# Reshaping a nanobody against a ParB/Sulfiredoxin domain

The target is a bacterial ParB/Sulfiredoxin domain-containing protein, and the sequence used here may be just one domain of it. The site is largely helical, with a hydrophobic patch bordered by polar and charged residues.

Target: MSDPLKPLHSDTSLVKSKLEYFSSLSDGALKASLQPGQKDSLKARPDGTLLDGHHRIAILRSRGVDVDALPREIIAKN

Starting nanobody: EVQLVESGGGVVQPGGSLRLSCVASRIPPSFYINAWYRQTPGNQRDWLATIFGNGVIMYADSVKGRFTVSRDNAKNTVYLQMNSLRPEDTALYYCRDADYGYWGQGTLVTVSS

Every claim about binding rests on prediction: structures and outcomes alike are computed, not measured. Numbering is sequential along each chain, without an antibody numbering scheme.

At the start, the binder's CDR2 lies across the patch. F52 rests on target L19, A58 and I59, V56 on target K16, L19 and E20, and M58 on target S23, I59 and R63. Binder N54 hydrogen-bonds to the backbone of target L14. Target S62 through G64 meet binder T50, A98 of CDR3, and framework residues Y37 and W47.

Each design changes the working design, meaning the best so far, and is compared with it.

## Design 1

A98->E has a strongly negative predicted effect. The alanine sits against target S62, and with glutamate there the complex has no reliable pose. A long, charged side chain probably cannot be accommodated so close to the helix.

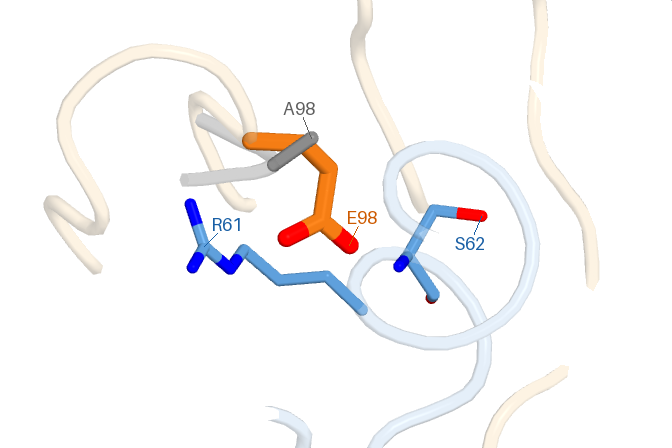
A98->E overlaid on the earlier pose near target R61 and S62, with the old side chain gray, the new one orange and target residues blue. In every panel, a dashed line is a polar contact in that particular model; only those that persist from model to model count as bonds in the text.

## Design 2

For S30->T + T50->Q, the predicted effect is strongly negative, and no dependable pose emerges. Binder S30 in CDR1 has no steady contact, whereas T50 touches and hydrogen-bonds to target S62. Glutamine may be too long for that short-range bond, though neither change is tested alone.

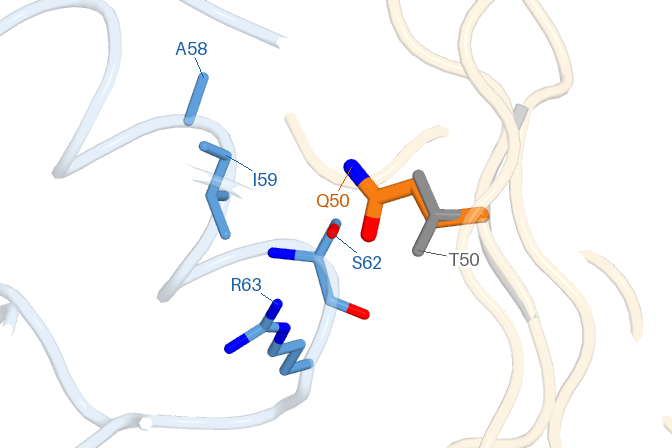
T50->Q overlaid on the earlier pose, with target A58, I59, S62 and R63.

## Design 3

F52->W + M58->S + A98->T + D99->T comes out strongly negative in the prediction. The tryptophan keeps the phenylalanine's contacts and adds target D11, L14 and S62. Serine, however, only grazes target S23, giving up I59 and R63. Binder T98 stays on target S62, and T99 just brushes target D11. Losing the methionine is a plausible cause, but the changes are confounded.

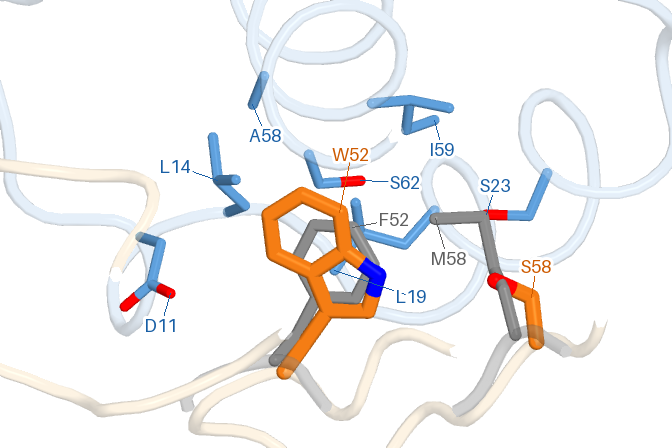
F52->W and M58->S, with target D11, L14, L19, S23, A58, I59 and S62.

## Design 4

With N34->M + A98->T, the predicted effect is positive, and this becomes the working design. Binder position 34 in CDR1 has no steady target contact before or after, and threonine rests on target S62 as alanine did. Binder F52 even loses target A58, and N54 its bond to target L14. The contacts explain neither the gain nor which change supplies it.

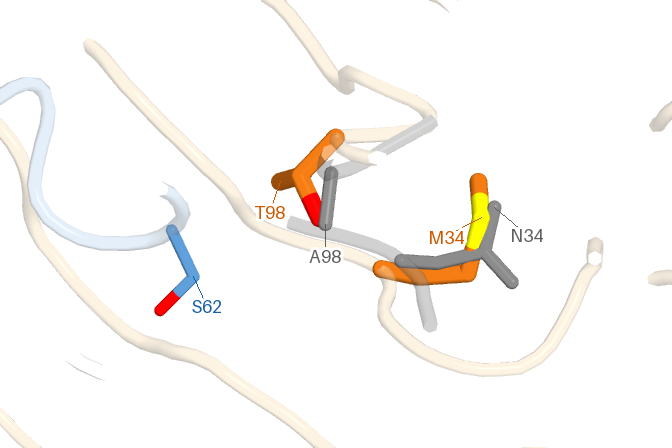
A98->T and N34->M, with target S62.

## Design 5

The predicted effect of Y32->I + F52->D is strongly negative. In the working design, Y32 of CDR1 lies against target D11 and T12, and F52 against target L19. Without the two rings, the pose becomes uncertain. A carboxylate facing leucine would be costly to bury, although the tyrosine's loss may also contribute.

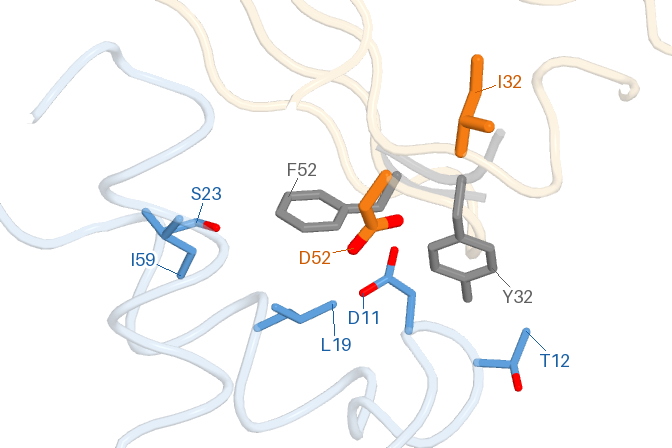
F52->D and Y32->I overlaid on the earlier pose, with target D11, T12, L19, S23 and I59.

## Design 6

F52->T alone has a negative predicted effect. Threonine still reaches target L19, but binder M58 loses its contact with target R63. The smaller side chain presumably covers less of the hydrophobic patch and gives the surrounding interface less support.

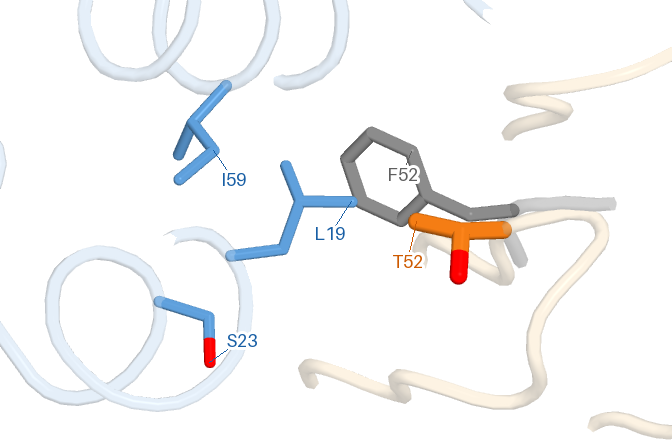
F52->T, with target L19, S23 and I59.

## Design 7

D99->T alone has a positive predicted effect and is carried forward. The aspartate in CDR3 sits close to target D11, placing two negative charges together. Threonine instead packs against D11 and hydrogen-bonds to it. Replacing a repulsion with a bond likely explains the gain, despite binder Y37 losing a contact with target R63.

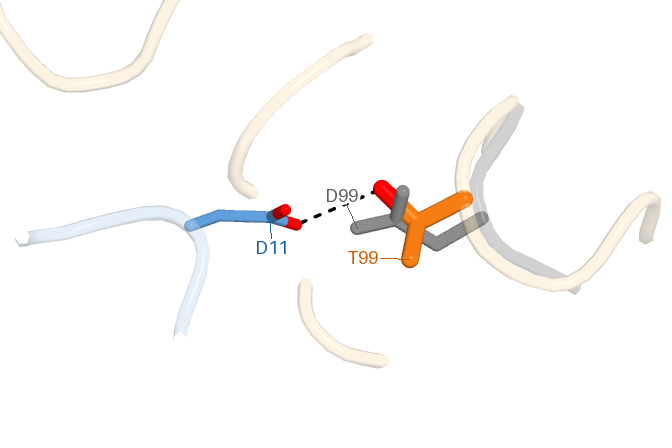
D99->T, with target D11.

## Design 8

For M58->N, the predicted effect is negative. Methionine spans target S23, I59 and R63. Asparagine hydrogen-bonds to R63 and the backbone of S23, and binder Y37 regains R63, but position 58 no longer touches target I59. The new polar bonds, which compete with water, apparently do not repay the lost hydrophobic packing.

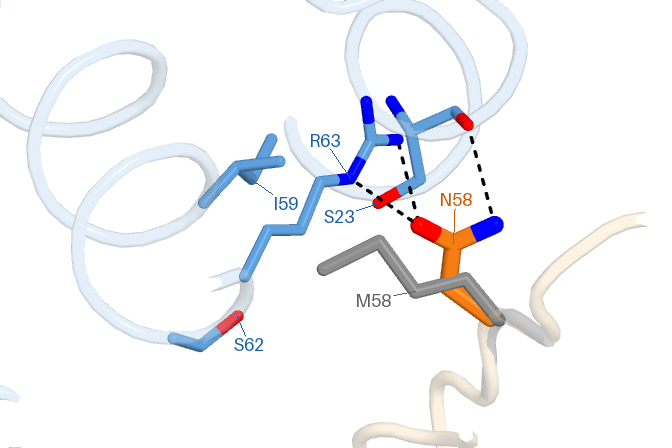
M58->N, with target S23, I59, S62 and R63.

## Design 9

S30->N + A35->Q + N54->T + R96->D gives a strongly negative predicted effect, with no trustworthy pose. Beforehand, binder N54 lies against target K16 and bonds to it through its backbone. The other three make only glancing contacts: S30 with target D11, A35 with target S62, and R96 with target R61 and G64. Crowding at 35 or charge reversal at 96 could be responsible, but neither is isolated.

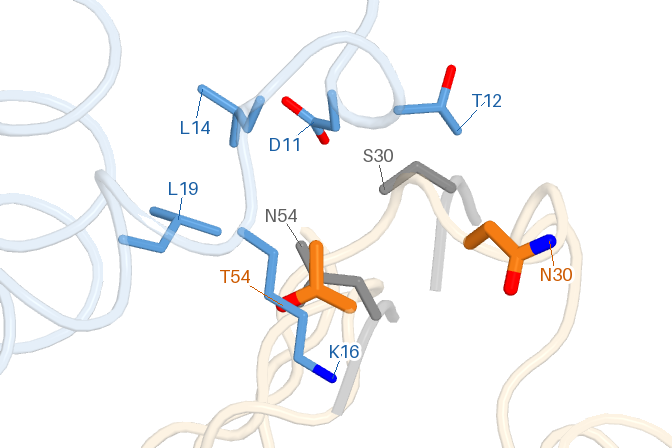
N54->T and S30->N overlaid on the earlier pose, with target D11, T12, L14, K16 and L19.

## Design 10

Combining M58->N + T99->Y makes the predicted effect negative. Asparagine again bonds to target R63 and leaves I59. Tyrosine gives up the bond to target D11 and lies along target P7, L8 and H9. The binder's CDR1 also trades target D11 and T12 for H9 and S10. Since M58->N is unfavorable alone, the tyrosine's own contribution is unclear.

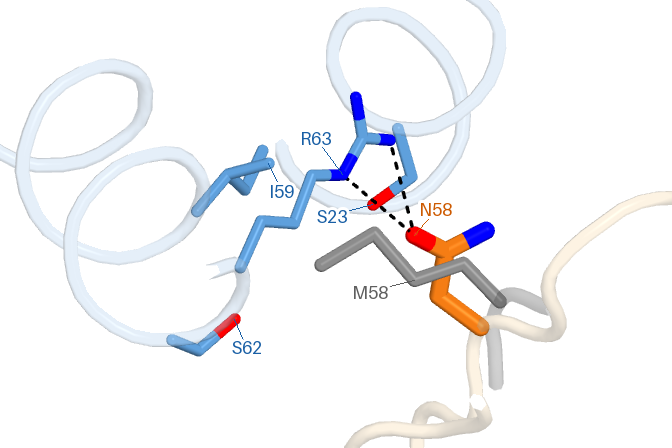
M58->N, with target S23, I59, S62 and R63.

## Design 11

The prediction for N54->Q + M58->N is negative. The longer glutamine hydrogen-bonds to the backbone of target D11 and L14 and extends its packing from target K16 to L14 and L19. Binder F52 picks up target I59, while position 58 loses it. Whatever glutamine offers, it does not offset the methionine's replacement.

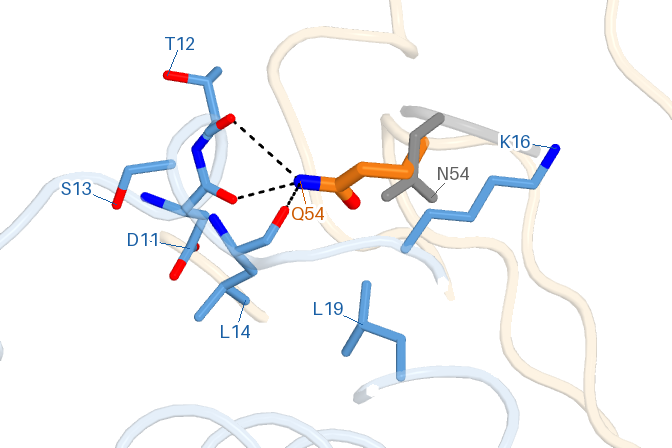
N54->Q, with target D11, T12, S13, L14, K16 and L19.

## Design 12

S30->E + Y32->L + F52->W + V56->L has a large negative predicted effect. Neither new CDR1 residue holds a steady contact, so the tyrosine's packing on target D11 and T12 is gone. Leucine at 56 keeps target L19 and E20 but loses K16. Tryptophan adds target A58 and I59, yet, as in design 3, its broader footprint does not rescue the combination.

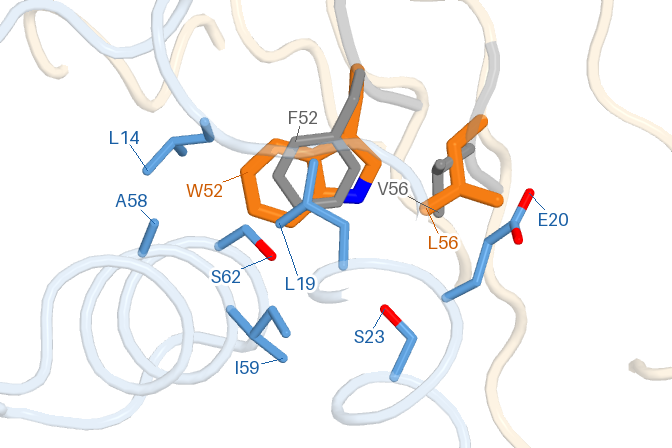
F52->W and V56->L, with target L14, L19, E20, S23, A58, I59 and S62.

## Design 13

With Y32->R + M58->N, the predicted effect is negative. Arginine might seem a natural partner for target D11, but it makes no steady contact where tyrosine did. Binder F52 gains target A58 and I59, and N54 regains its bond to target L14. The asparagine at 58, again without target I59, could account for the result by itself.

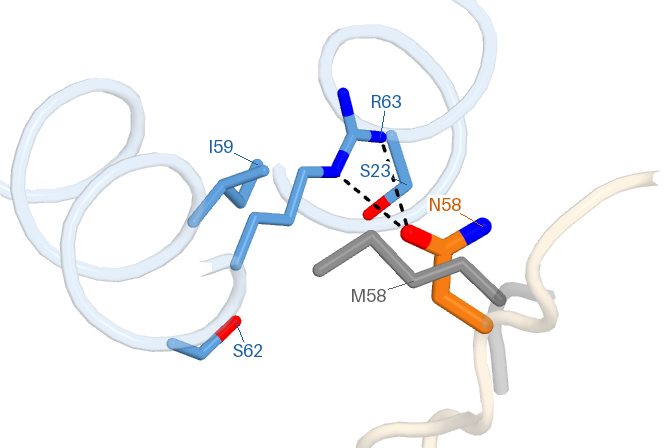
M58->N, with target S23, I59, S62 and R63.

## Design 14

On its own, M58->T produces a strongly negative predicted effect. Threonine keeps only target S23. Binder F52 and Y37 pick up the abandoned target I59 and R63, but binder Y32 and T99 lose their packing on target D11. This suggests that methionine's reach helps seat the whole interface, and threonine lacks even asparagine's bond to target R63.

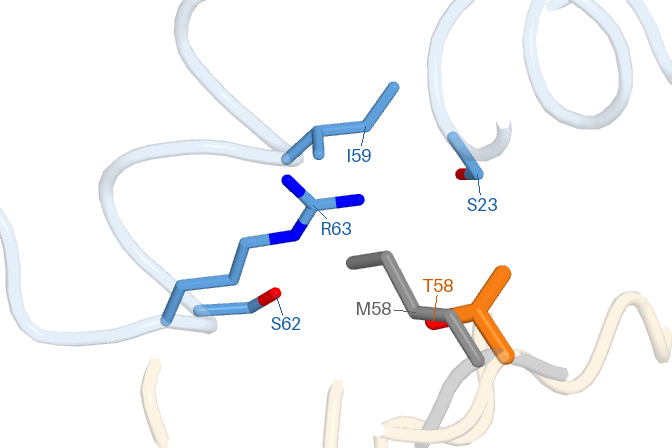
M58->T, with target S23, I59, S62 and R63.

## Design 15

F52->Q is strongly negative in its predicted effect, leaving no well-defined pose. The phenylalanine lies against target L14 and L19. A flexible, polar amide is probably a poor substitute for a ring against two leucines, consistent with the loss seen for threonine.

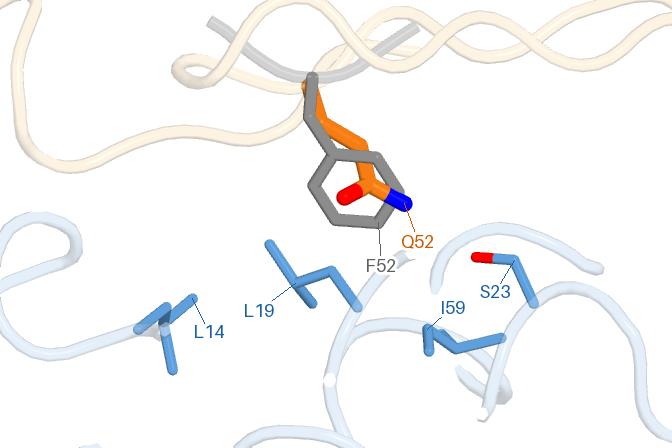
F52->Q overlaid on the earlier pose, with target L14, L19, S23 and I59.

## Design 16

For P29->V + Y32->R + G53->P + N54->Q, the predicted effect is positive, and all four changes enter the working design. Binder position 29 still has no steady contact, and R32 only skims target D11. Proline, unlike the glycine, packs against target D11 and T12, the surface the tyrosine covered. Glutamine hydrogen-bonds to the backbone of target D11, T12 and L14 and lies against L14, K16 and L19.

Elsewhere, binder F31 reaches target T12, I33 bonds to target D11, and W47 bonds to the backbone of target S62, though T99 loses its packing on D11. Proline may stiffen CDR2 and position the glutamine, but no single change can be credited.

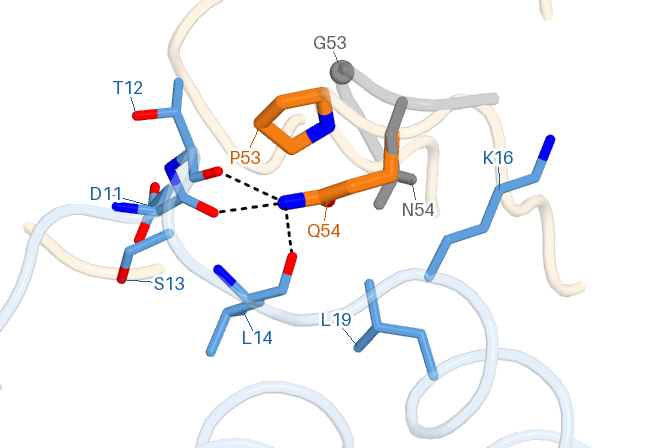
N54->Q and G53->P, with target D11, T12, S13, L14, K16 and L19.

## Design 17

F52->Y + P53->N + R96->P + T99->S yields a strongly negative predicted effect. Tyrosine bonds to target S62 but loses L14, and asparagine bonds to the backbone of target D11 but loses T12. Proline removes the bond from binder R96 to the backbone of target R61, and serine fails to keep threonine's bond to target D11. Binder I33 and Q54 also lose their bonds to that aspartate, so the damage looks distributed.

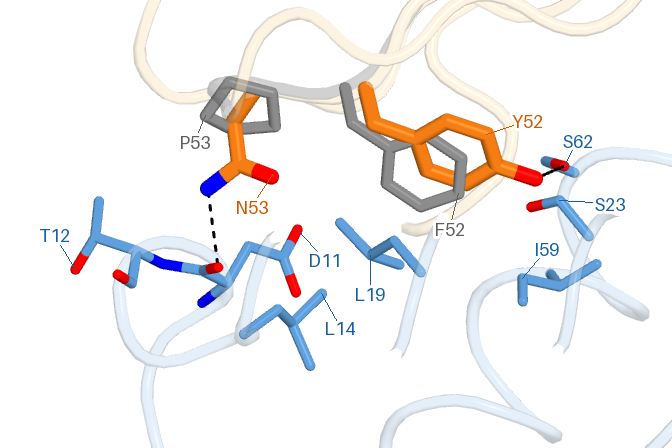
F52->Y and P53->N, with target D11, T12, L14, L19, S23, I59 and S62.

## Design 18

The predicted effect of I33->W + V56->A is large and negative. Tryptophan reaches target L14 and A58 but forfeits the backbone bond that I33 makes to target D11. Alanine keeps target L19 and loses K16. Binder F52 shifts from target L14 toward A58, and R96 loses its bond to target R61. The bulky ring may be displacing its neighbors, though the smaller residue at 56 could matter too.

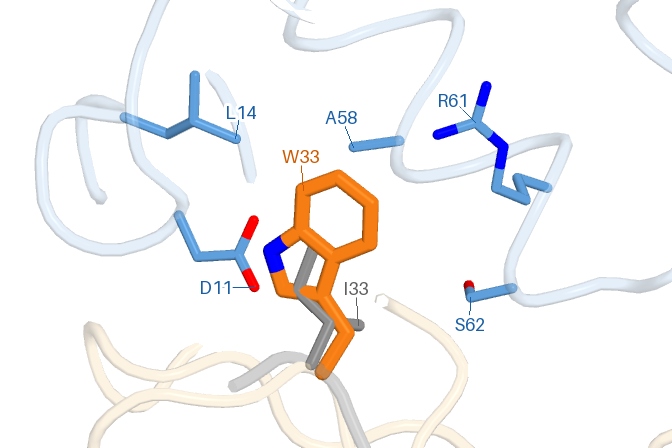
I33->W, with target D11, L14, A58, R61 and S62.

## Design 19

With I33->H + M58->Y + T99->D + Y100->F, the predicted effect is strongly negative and the pose is unresolved. Binder I33, T99 and, marginally, Y100 all meet target D11 in the working design. Aspartate at 99 would restore the repulsion relieved in design 7, and a rigid tyrosine may not fit where methionine spans target S23, I59 and R63. Their shares cannot be separated.

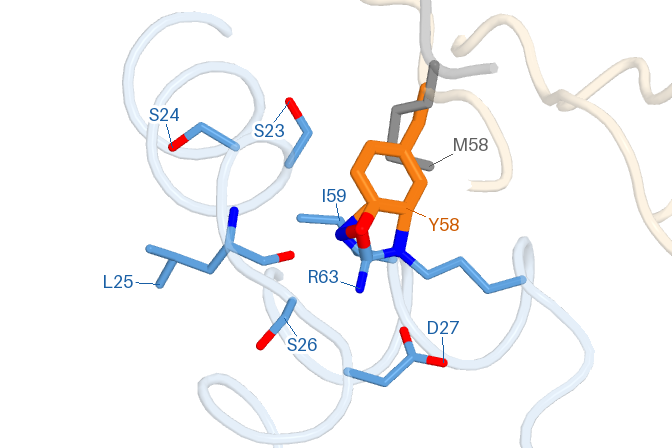
M58->Y overlaid on the earlier pose, with target S23 through D27, I59 and R63.

## The resulting nanobody

Design 16 is the best overall, with a confidently modelled interface and a large predicted improvement over the start. It carries P29->V + Y32->R + N34->M + G53->P + N54->Q + A98->T + D99->T.

Final sequence: EVQLVESGGGVVQPGGSLRLSCVASRIPVSFRIMAWYRQTPGNQRDWLATIFPQGVIMYADSVKGRFTVSRDNAKNTVYLQMNSLRPEDTALYYCRDTTYGYWGQGTLVTVSS

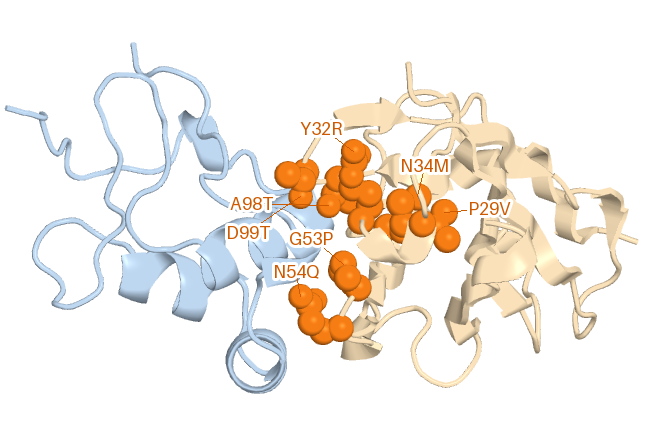
The final complex, with the target pale blue, the binder pale orange and side chains that differ from the start as orange spheres.

## What this target wants

The predictions favor hydrophobic coverage of target L14, L19 and I59, with phenylalanine at binder position 52 and methionine at 58, flanked by V56. Every polar replacement tested alone at 52 or 58 lowers predicted binding. Larger rings there appear only in unfavorable combinations.

Around target D11 and T12, the predictions favor neutral hydrogen-bonding partners and close packing. Threonine at binder 99 has the clearest support. Binder P53 and Q54 are supported as part of a group, and I33 supplies a backbone bond. Binder D97 still lies near target D11, a possible repulsion left untested.

At target R61 through G64, the favored design keeps compact threonines at binder 50 and 98 against the serine, while binder Y37, W47 and R96 bond to the target backbone.

The predictions argue against acidic residues at binder 98 or 99, against shortening the side chain at 58, and against trading hydrophobic packing for extra hydrogen bonds. A side chain that touches more of the target does not necessarily improve predicted binding.